# A helical minibinder against a staphylococcal SRPBCC protein

The surface that the binder covered on its target, an SRPBCC domain-containing protein from Staphylococcus, centred on a patch of aromatic side chains. Strands bordered it on one side, and helices and polar loops on the other.

Target sequence: MEVKYLKGEQGITQNVIQHIDATTDQVFPYLSTTEGIQQWFPQLSFKDQEVGGTVVFNMEDTRQEMEITHYEPNKVVGFTWDKGTVKFVLAEIQGATQITLEEHLPHEFPHIAADFTGWQFHMKSIQQLVEKGSPLDQQNYNFDEVTNEIKNQLDL

Starting binder sequence: MEEERDEDEEEEERRELFFDAYILLLRIDSRKGGDEGAYKLLDLFLENWNNPEIARRILEEITKFLER

Computed backbone of the complex, before any changes:
């Protein structure tokens, strides 16, 4: 897994690049359907599967709605993330998938480093889920250590 | 007049707190054996998330608990 950061005038972007030993049509449903996304992100569901449609974020009796910003079957899906955005771009390389998560958070987004950490965890979990059949165990991920490394690297 | 406030500002504050709570959930889950006290505080947040003043205090207590 490779991570690249870009500090810009409007906010900070992370690009998380992962390789998955599966085709794009095998990977894409894990990112674009309720049945797929809930295997690694249980709180999310899709009401729609098109630009301008809705992804729902539920925690028990509370919910937030996010707008789908990008949708091309087997190629791209993206949605709003509070005041920021997340977008998955798939490229097929010799029968495998290069998946890139682009997350952009405005400078005023609270806890940028921690949010970046969460999505890096998800990217590792997606790879393991697709390749091995189960998501990554969160107890095997040192969330605070990764967050502190990101804070130091980005001067946050 | 004292209770008049922008509904968009209040909803935005609740959305911010919701995303903060999600990040804390990931931190709690990443601890070996979890943390029953922290989970209970997170449940209390979710029961009170419609009251931003109370919800924010609960998130602050979770954060202090995780940083002990």

All structures and effects on binding described here were computed, not measured.

In the starting model, the binder's first helix laid F18 across the target strands from F57 to Q64 and set F19 and Y22 against target F57 and W81. Farther along, its I23, L26 and R27 met target F143. Binder L46, in the second helix, and W49, in the following loop, covered target M59, E60 and T62. Each candidate was made from the working design, the best sequence up to that point, and compared with it.

## The central face of the first helix

The first candidate combined F18→W with F19→Y, and predicted affinity fell sharply. Binder F18 had rested on the target strands, with F19 beside it on target F57, W81 and D82. The variant could not be placed reliably on the target. A larger ring or an added hydroxyl may have fitted poorly, but their effects could not be separated.

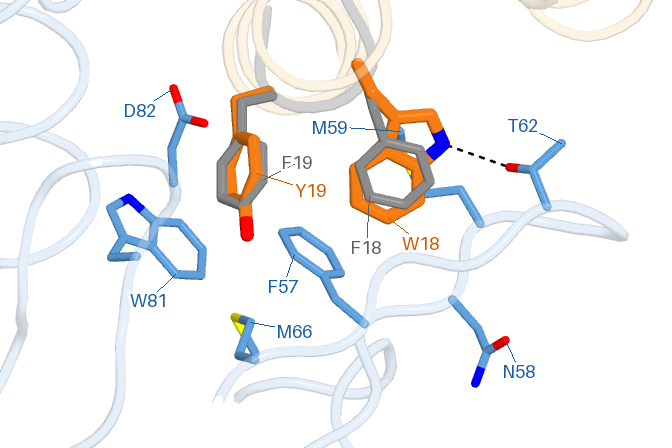
F18→W and F19→Y, with old side chains in gray, new ones in orange and target residues, including F57, M59 and W81, in blue. These views use one predicted model apiece and draw its polar contacts as dashes; the description keeps to bonds found in a majority of the models.

The substitutions F18→V, I23→Q and D29→R together ranked far worse, again without a dependable model of the complex. Valine offers the strands much less surface than phenylalanine, and glutamine put a polar group where I23 had met target A114, D115 and F143. Arginine reversed the charge beside target Q138. Any of these could have contributed.

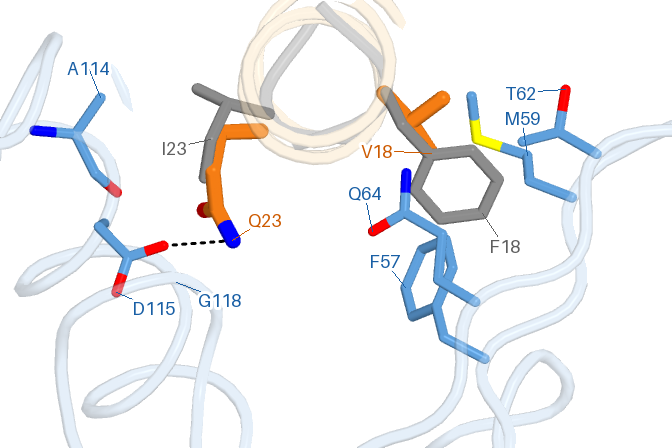
F18→V and I23→Q, shown with target residues including F57, M59, A114 and D115.

With E16→R, D20→E and L26→M, computed binding went up. Binder R16 lay against target P110, as E16 had. Whereas D20 had only grazed target P110 and H111, the longer E20 rested on both and hydrogen-bonded to H111. M26 kept the leucine's contact with target F143, reached G118 and formed a backbone hydrogen bond with Q138. Elsewhere, binder F19 gained target F109, while R15 lost its hydrogen bond to target Q64 and I23 left target A114 and F143. Greater reach at positions 20 and 26 was a plausible explanation, although neither was tested alone. All three substitutions entered the working design.

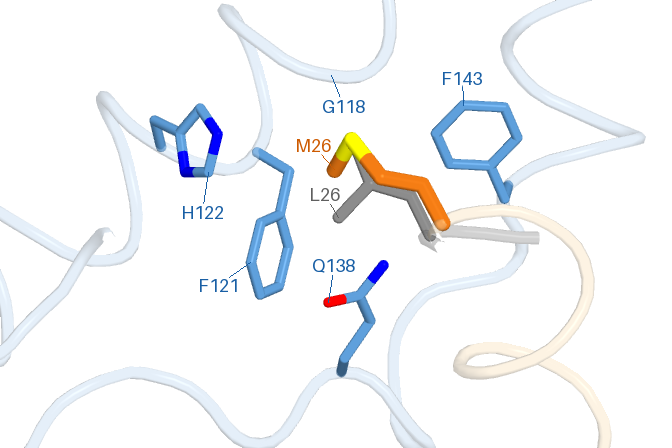
L26→M among target G118, F121, H122, Q138 and F143.

Pairing F18→Q with R27→E was predicted to be very harmful, and no trustworthy binding arrangement emerged. Glutamine replaced the ring on target F57 and M59 with a polar amide. Binder R27 had leaned on target F143 and formed a salt bridge with D144, which a glutamate would tend to repel. Both changes were therefore plausible liabilities.

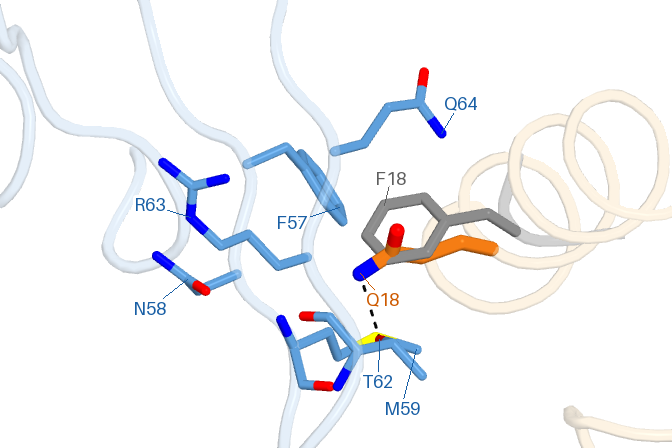
F18→Q beside target F57, N58, M59, T62, R63 and Q64.

## The polar flanks of the first helix

A candidate carrying E11→K, R16→L and D29→E ranked worse. Position 11 had no lasting contact with either side chain, and L16 still met target P110. However, E29 only brushed target Q138 and Q139, whereas D29 had sat against Q138, and binder M26 lost its backbone hydrogen bond there. Loosening at this loop may have mattered, as may the altered charges.

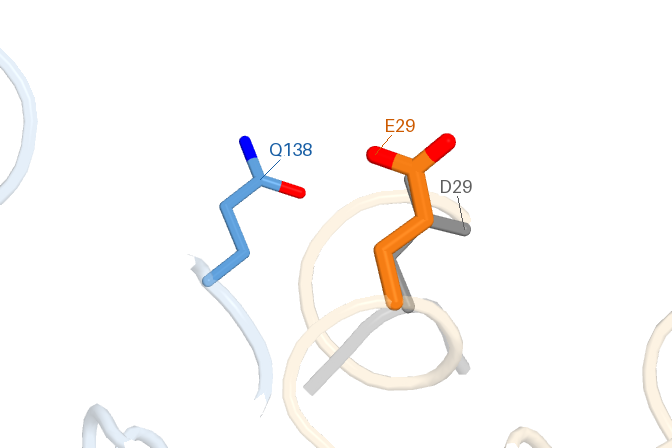
D29→E next to target Q138.

The single substitution E12→W lowered predicted affinity. Binder E12 had formed a salt bridge with target K83, and the tryptophan instead lay across D82 and K83. Neighbouring binder R15 lost its packing and salt bridge with target D82, although it also moved away from the like charge of K83. Added bulk apparently could not replace charge pairing at this edge.

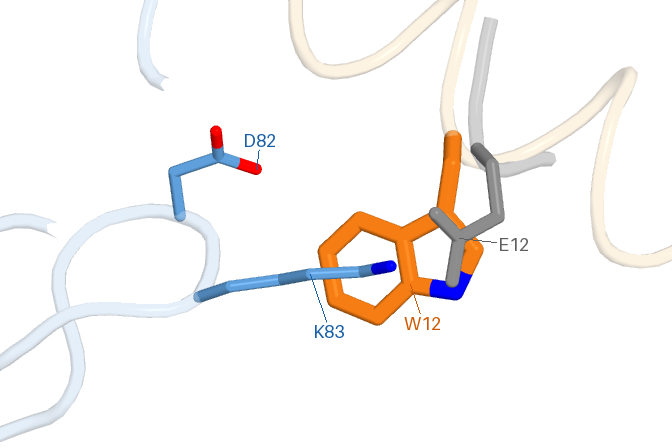
E12→W with target D82 and K83.

## The target strands and the glutamine loop

The combination of E11→Y, F18→L and G33→Y was expected to be a much weaker binder, and its position on the target was uncertain. Binder E11 had made no consistent contact, and loop residue G33 had only skimmed target Q139. Loss of the F18 ring from the strands was the most direct explanation, but replacing a flexible glycine could also have strained the loop.

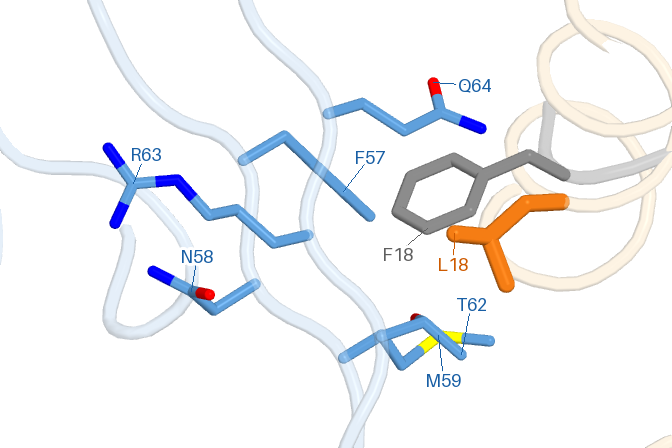
F18→L with target residues including F57, M59, T62 and Q64.

When F18→L was instead combined with E11→F and W49→D, computed binding went down, though less steeply. L18 retained target F57, M59, T62 and R63 but not Q64. D49 stayed against target T62 and added a hydrogen bond, while F11 found no regular partner. Nearby packing shifted: binder F19 exchanged target F109 for Q64, I23 regained target A114 and F143, and R15 and Y22 lost packing on target D82 and M59, respectively. Leucine at position 18 was thus compatible with a modelled complex, but seemed an incomplete replacement for the ring.

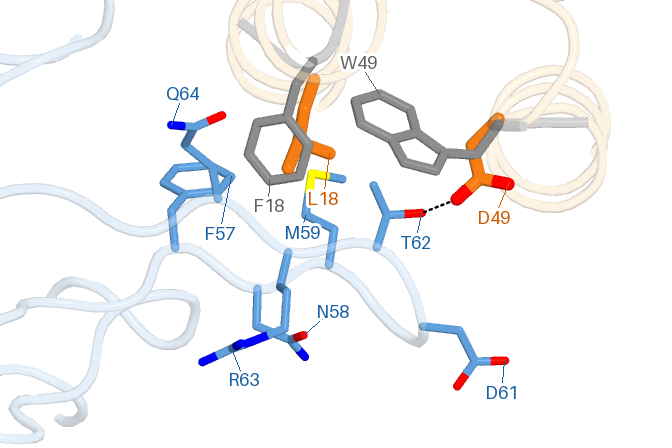
F18→L and W49→D near target residues including F57, M59, T62 and R63.

Predicted affinity also fell for D29→V, G33→Y and L46→V.

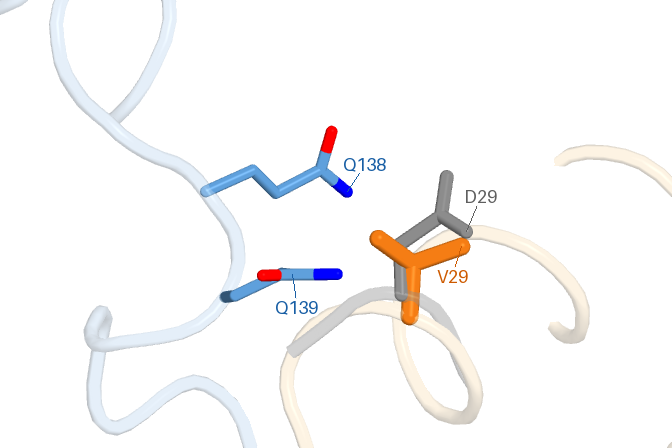
D29→V beside target Q138 and Q139.

On its own, D29→Q was predicted to be harmless, with no appreciable gain. Glutamine lay against target Q138 as aspartate had, suggesting that this contact did not need a negative charge. The working design was left unchanged.

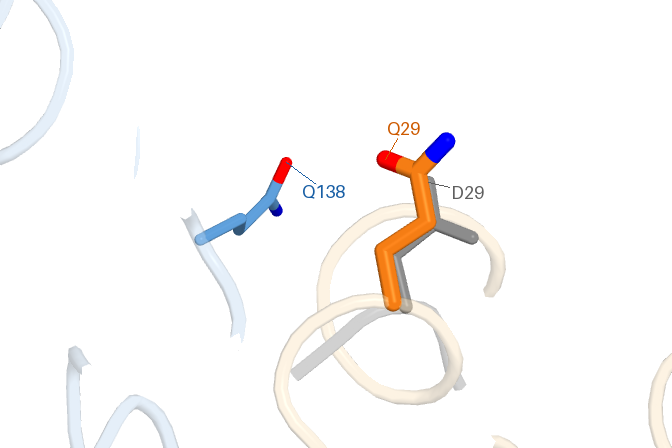
D29→Q with target Q138.

## The second helix and its adjoining loops

The W49→L candidate ranked better and became the working design. Tryptophan had rested on target T62, which leucine scarcely reached, but binder L46 now settled against target M59. The smaller side chain may have let the second helix sit more favorably on the strands, so that the benefit came through a neighbour.

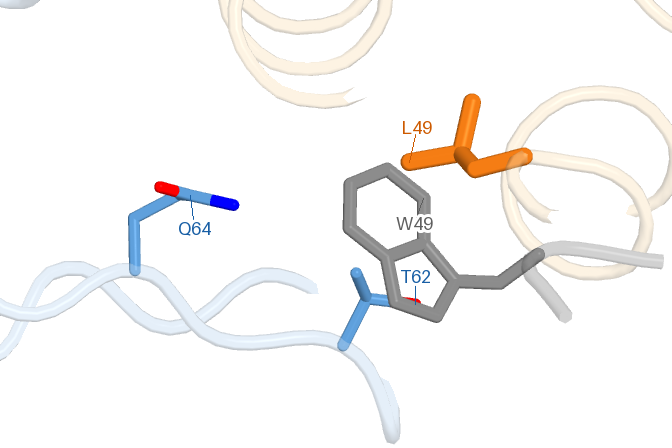
W49→L near target T62 and Q64.

Introducing E20→N, R31→Q and L46→K caused a large drop in computed binding. N20 kept the hydrogen bond to target H111 but lost the packing on P110 and H111. K46 gained a salt bridge with target E60, giving up leucine's packing on M59 and E60 and its backbone hydrogen bond with T62. Position 31 remained at the fringe of target Q139, and binder L49 closed onto target T62. The new charge pair apparently did not offset the lost packing, although the individual costs were unresolved.

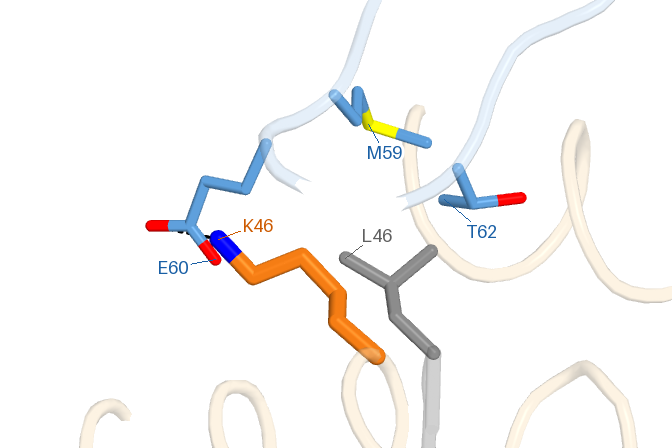
L46→K with target M59, E60 and T62.

For D29→Q together with F45→L, predicted affinity rose, and both substitutions were carried forward. Q29 kept the contact with target Q138 and added a hydrogen bond to it. Position 45 had no persistent target contact before or after, yet binder L46 and L49 both now pressed against target T62. Because D29→Q alone had been neutral before L49 was present, the gain may have reflected an indirect effect of L45 or cooperation among these substitutions.

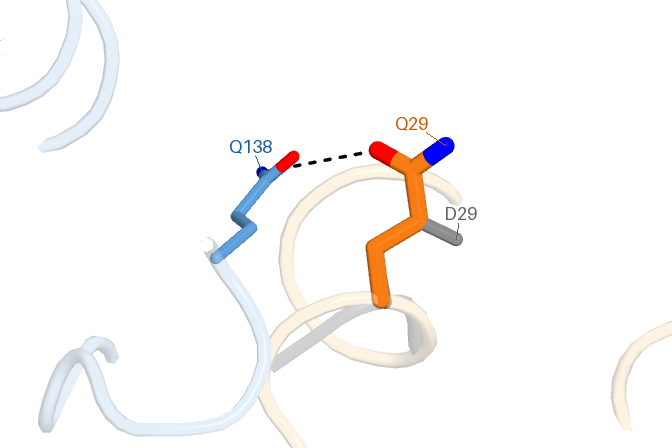
D29→Q alongside target Q138.

The pair G37→I and N51→R left computed binding about the same and was not retained. Neither position, in the second helix and the following loop respectively, engaged the target steadily in either form, which was consistent with the outcome.

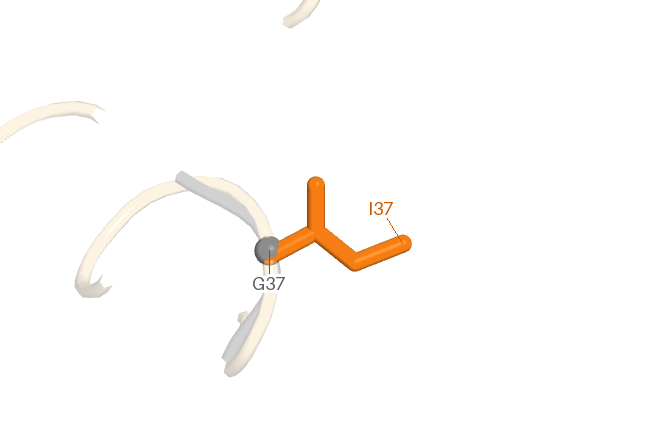
G37→I, with no target residue near enough to be drawn.

The charge reversal K32→E likewise ranked about level with the working design and was set aside. This loop lysine had made only glancing contact with target Q139, and glutamate made none that lasted, so there was probably little to lose.

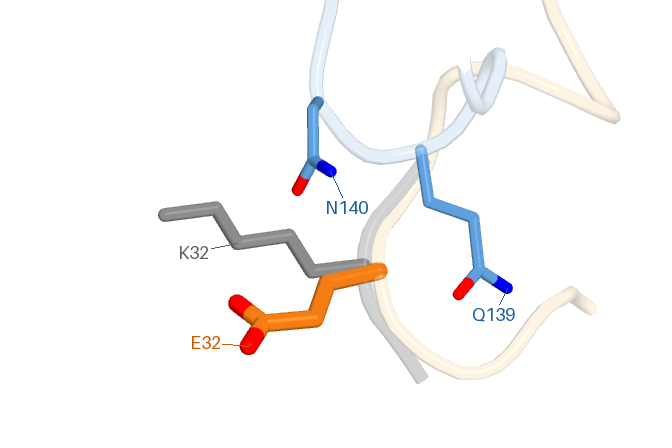
K32→E near target Q139 and N140.

## The patch around target F143 and D144

The candidate with M26→L, R27→H and R31→H was expected to be a weaker binder. L26 kept target F143 but no longer reached G118. H27 lost arginine's packing on target F143 and its salt bridge with D144, which it now hardly touched. In exchange, H31 left the fringe of target Q139 and hydrogen-bonded to D144, while binder I23 and S30 met target D115 and F143, respectively. Binder L46 also lost target T62. The new contacts seemed insufficient to replace those of methionine and arginine.

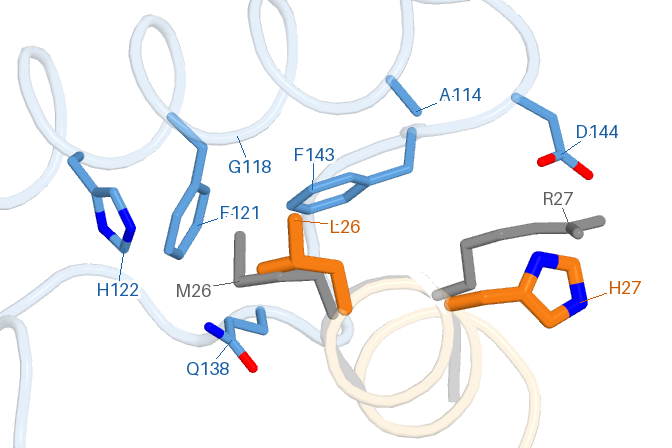
M26→L and R27→H among target residues including G118, F143 and D144.

## The interface as a whole

The best design overall carried E16→R, D20→E, L26→M, D29→Q, F45→L and W49→L. It ranked far better than the starting binder, and its interface was predicted with confidence.

Final binder sequence: MEEERDEDEEEEERRRLFFEAYILLMRIQSRKGGDEGAYKLLDLLLENLNNPEIARRILEEITKFLER

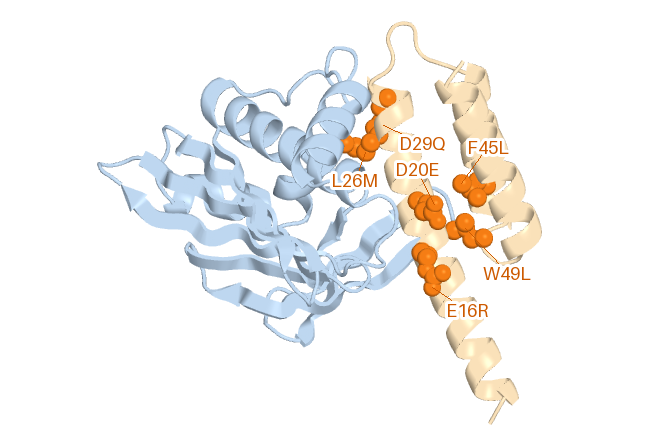
The whole final complex, with the target in pale blue, the binder in pale orange and side chains that differ from the start as orange spheres.

The predictions favored an aromatic centre on the binder's first helix: F18 across the target strands, F19 on target F57, W81 and D82, and Y22 among target F41, F57, M59 and W81, with a hydrogen bond to H122. Every candidate that replaced F18 ranked worse, although each carried other substitutions. Y22 was never varied, so its importance was inferred from contacts alone.

Around this centre, the favored side chains were long or complementary in charge. Binder E12, R15 and R27 paired with target K83, D82 and D144, respectively. E20 reached target P110 and H111, M26 spanned target G118 and F143, and Q29 hydrogen-bonded to target Q138. At binder positions 46 and 49, leucines suited the target surface formed by M59, E60 and T62.

The predictions argued against tryptophan at binder positions 12 and 49. Less directly, since the substitutions came in groups, they also disfavored replacing the central phenylalanines, shortening the side chains at 20, 26 and 27, and exchanging L46 for valine or lysine. Binder positions 32, 37 and 51 tolerated the substitutions tried but offered no predicted gain.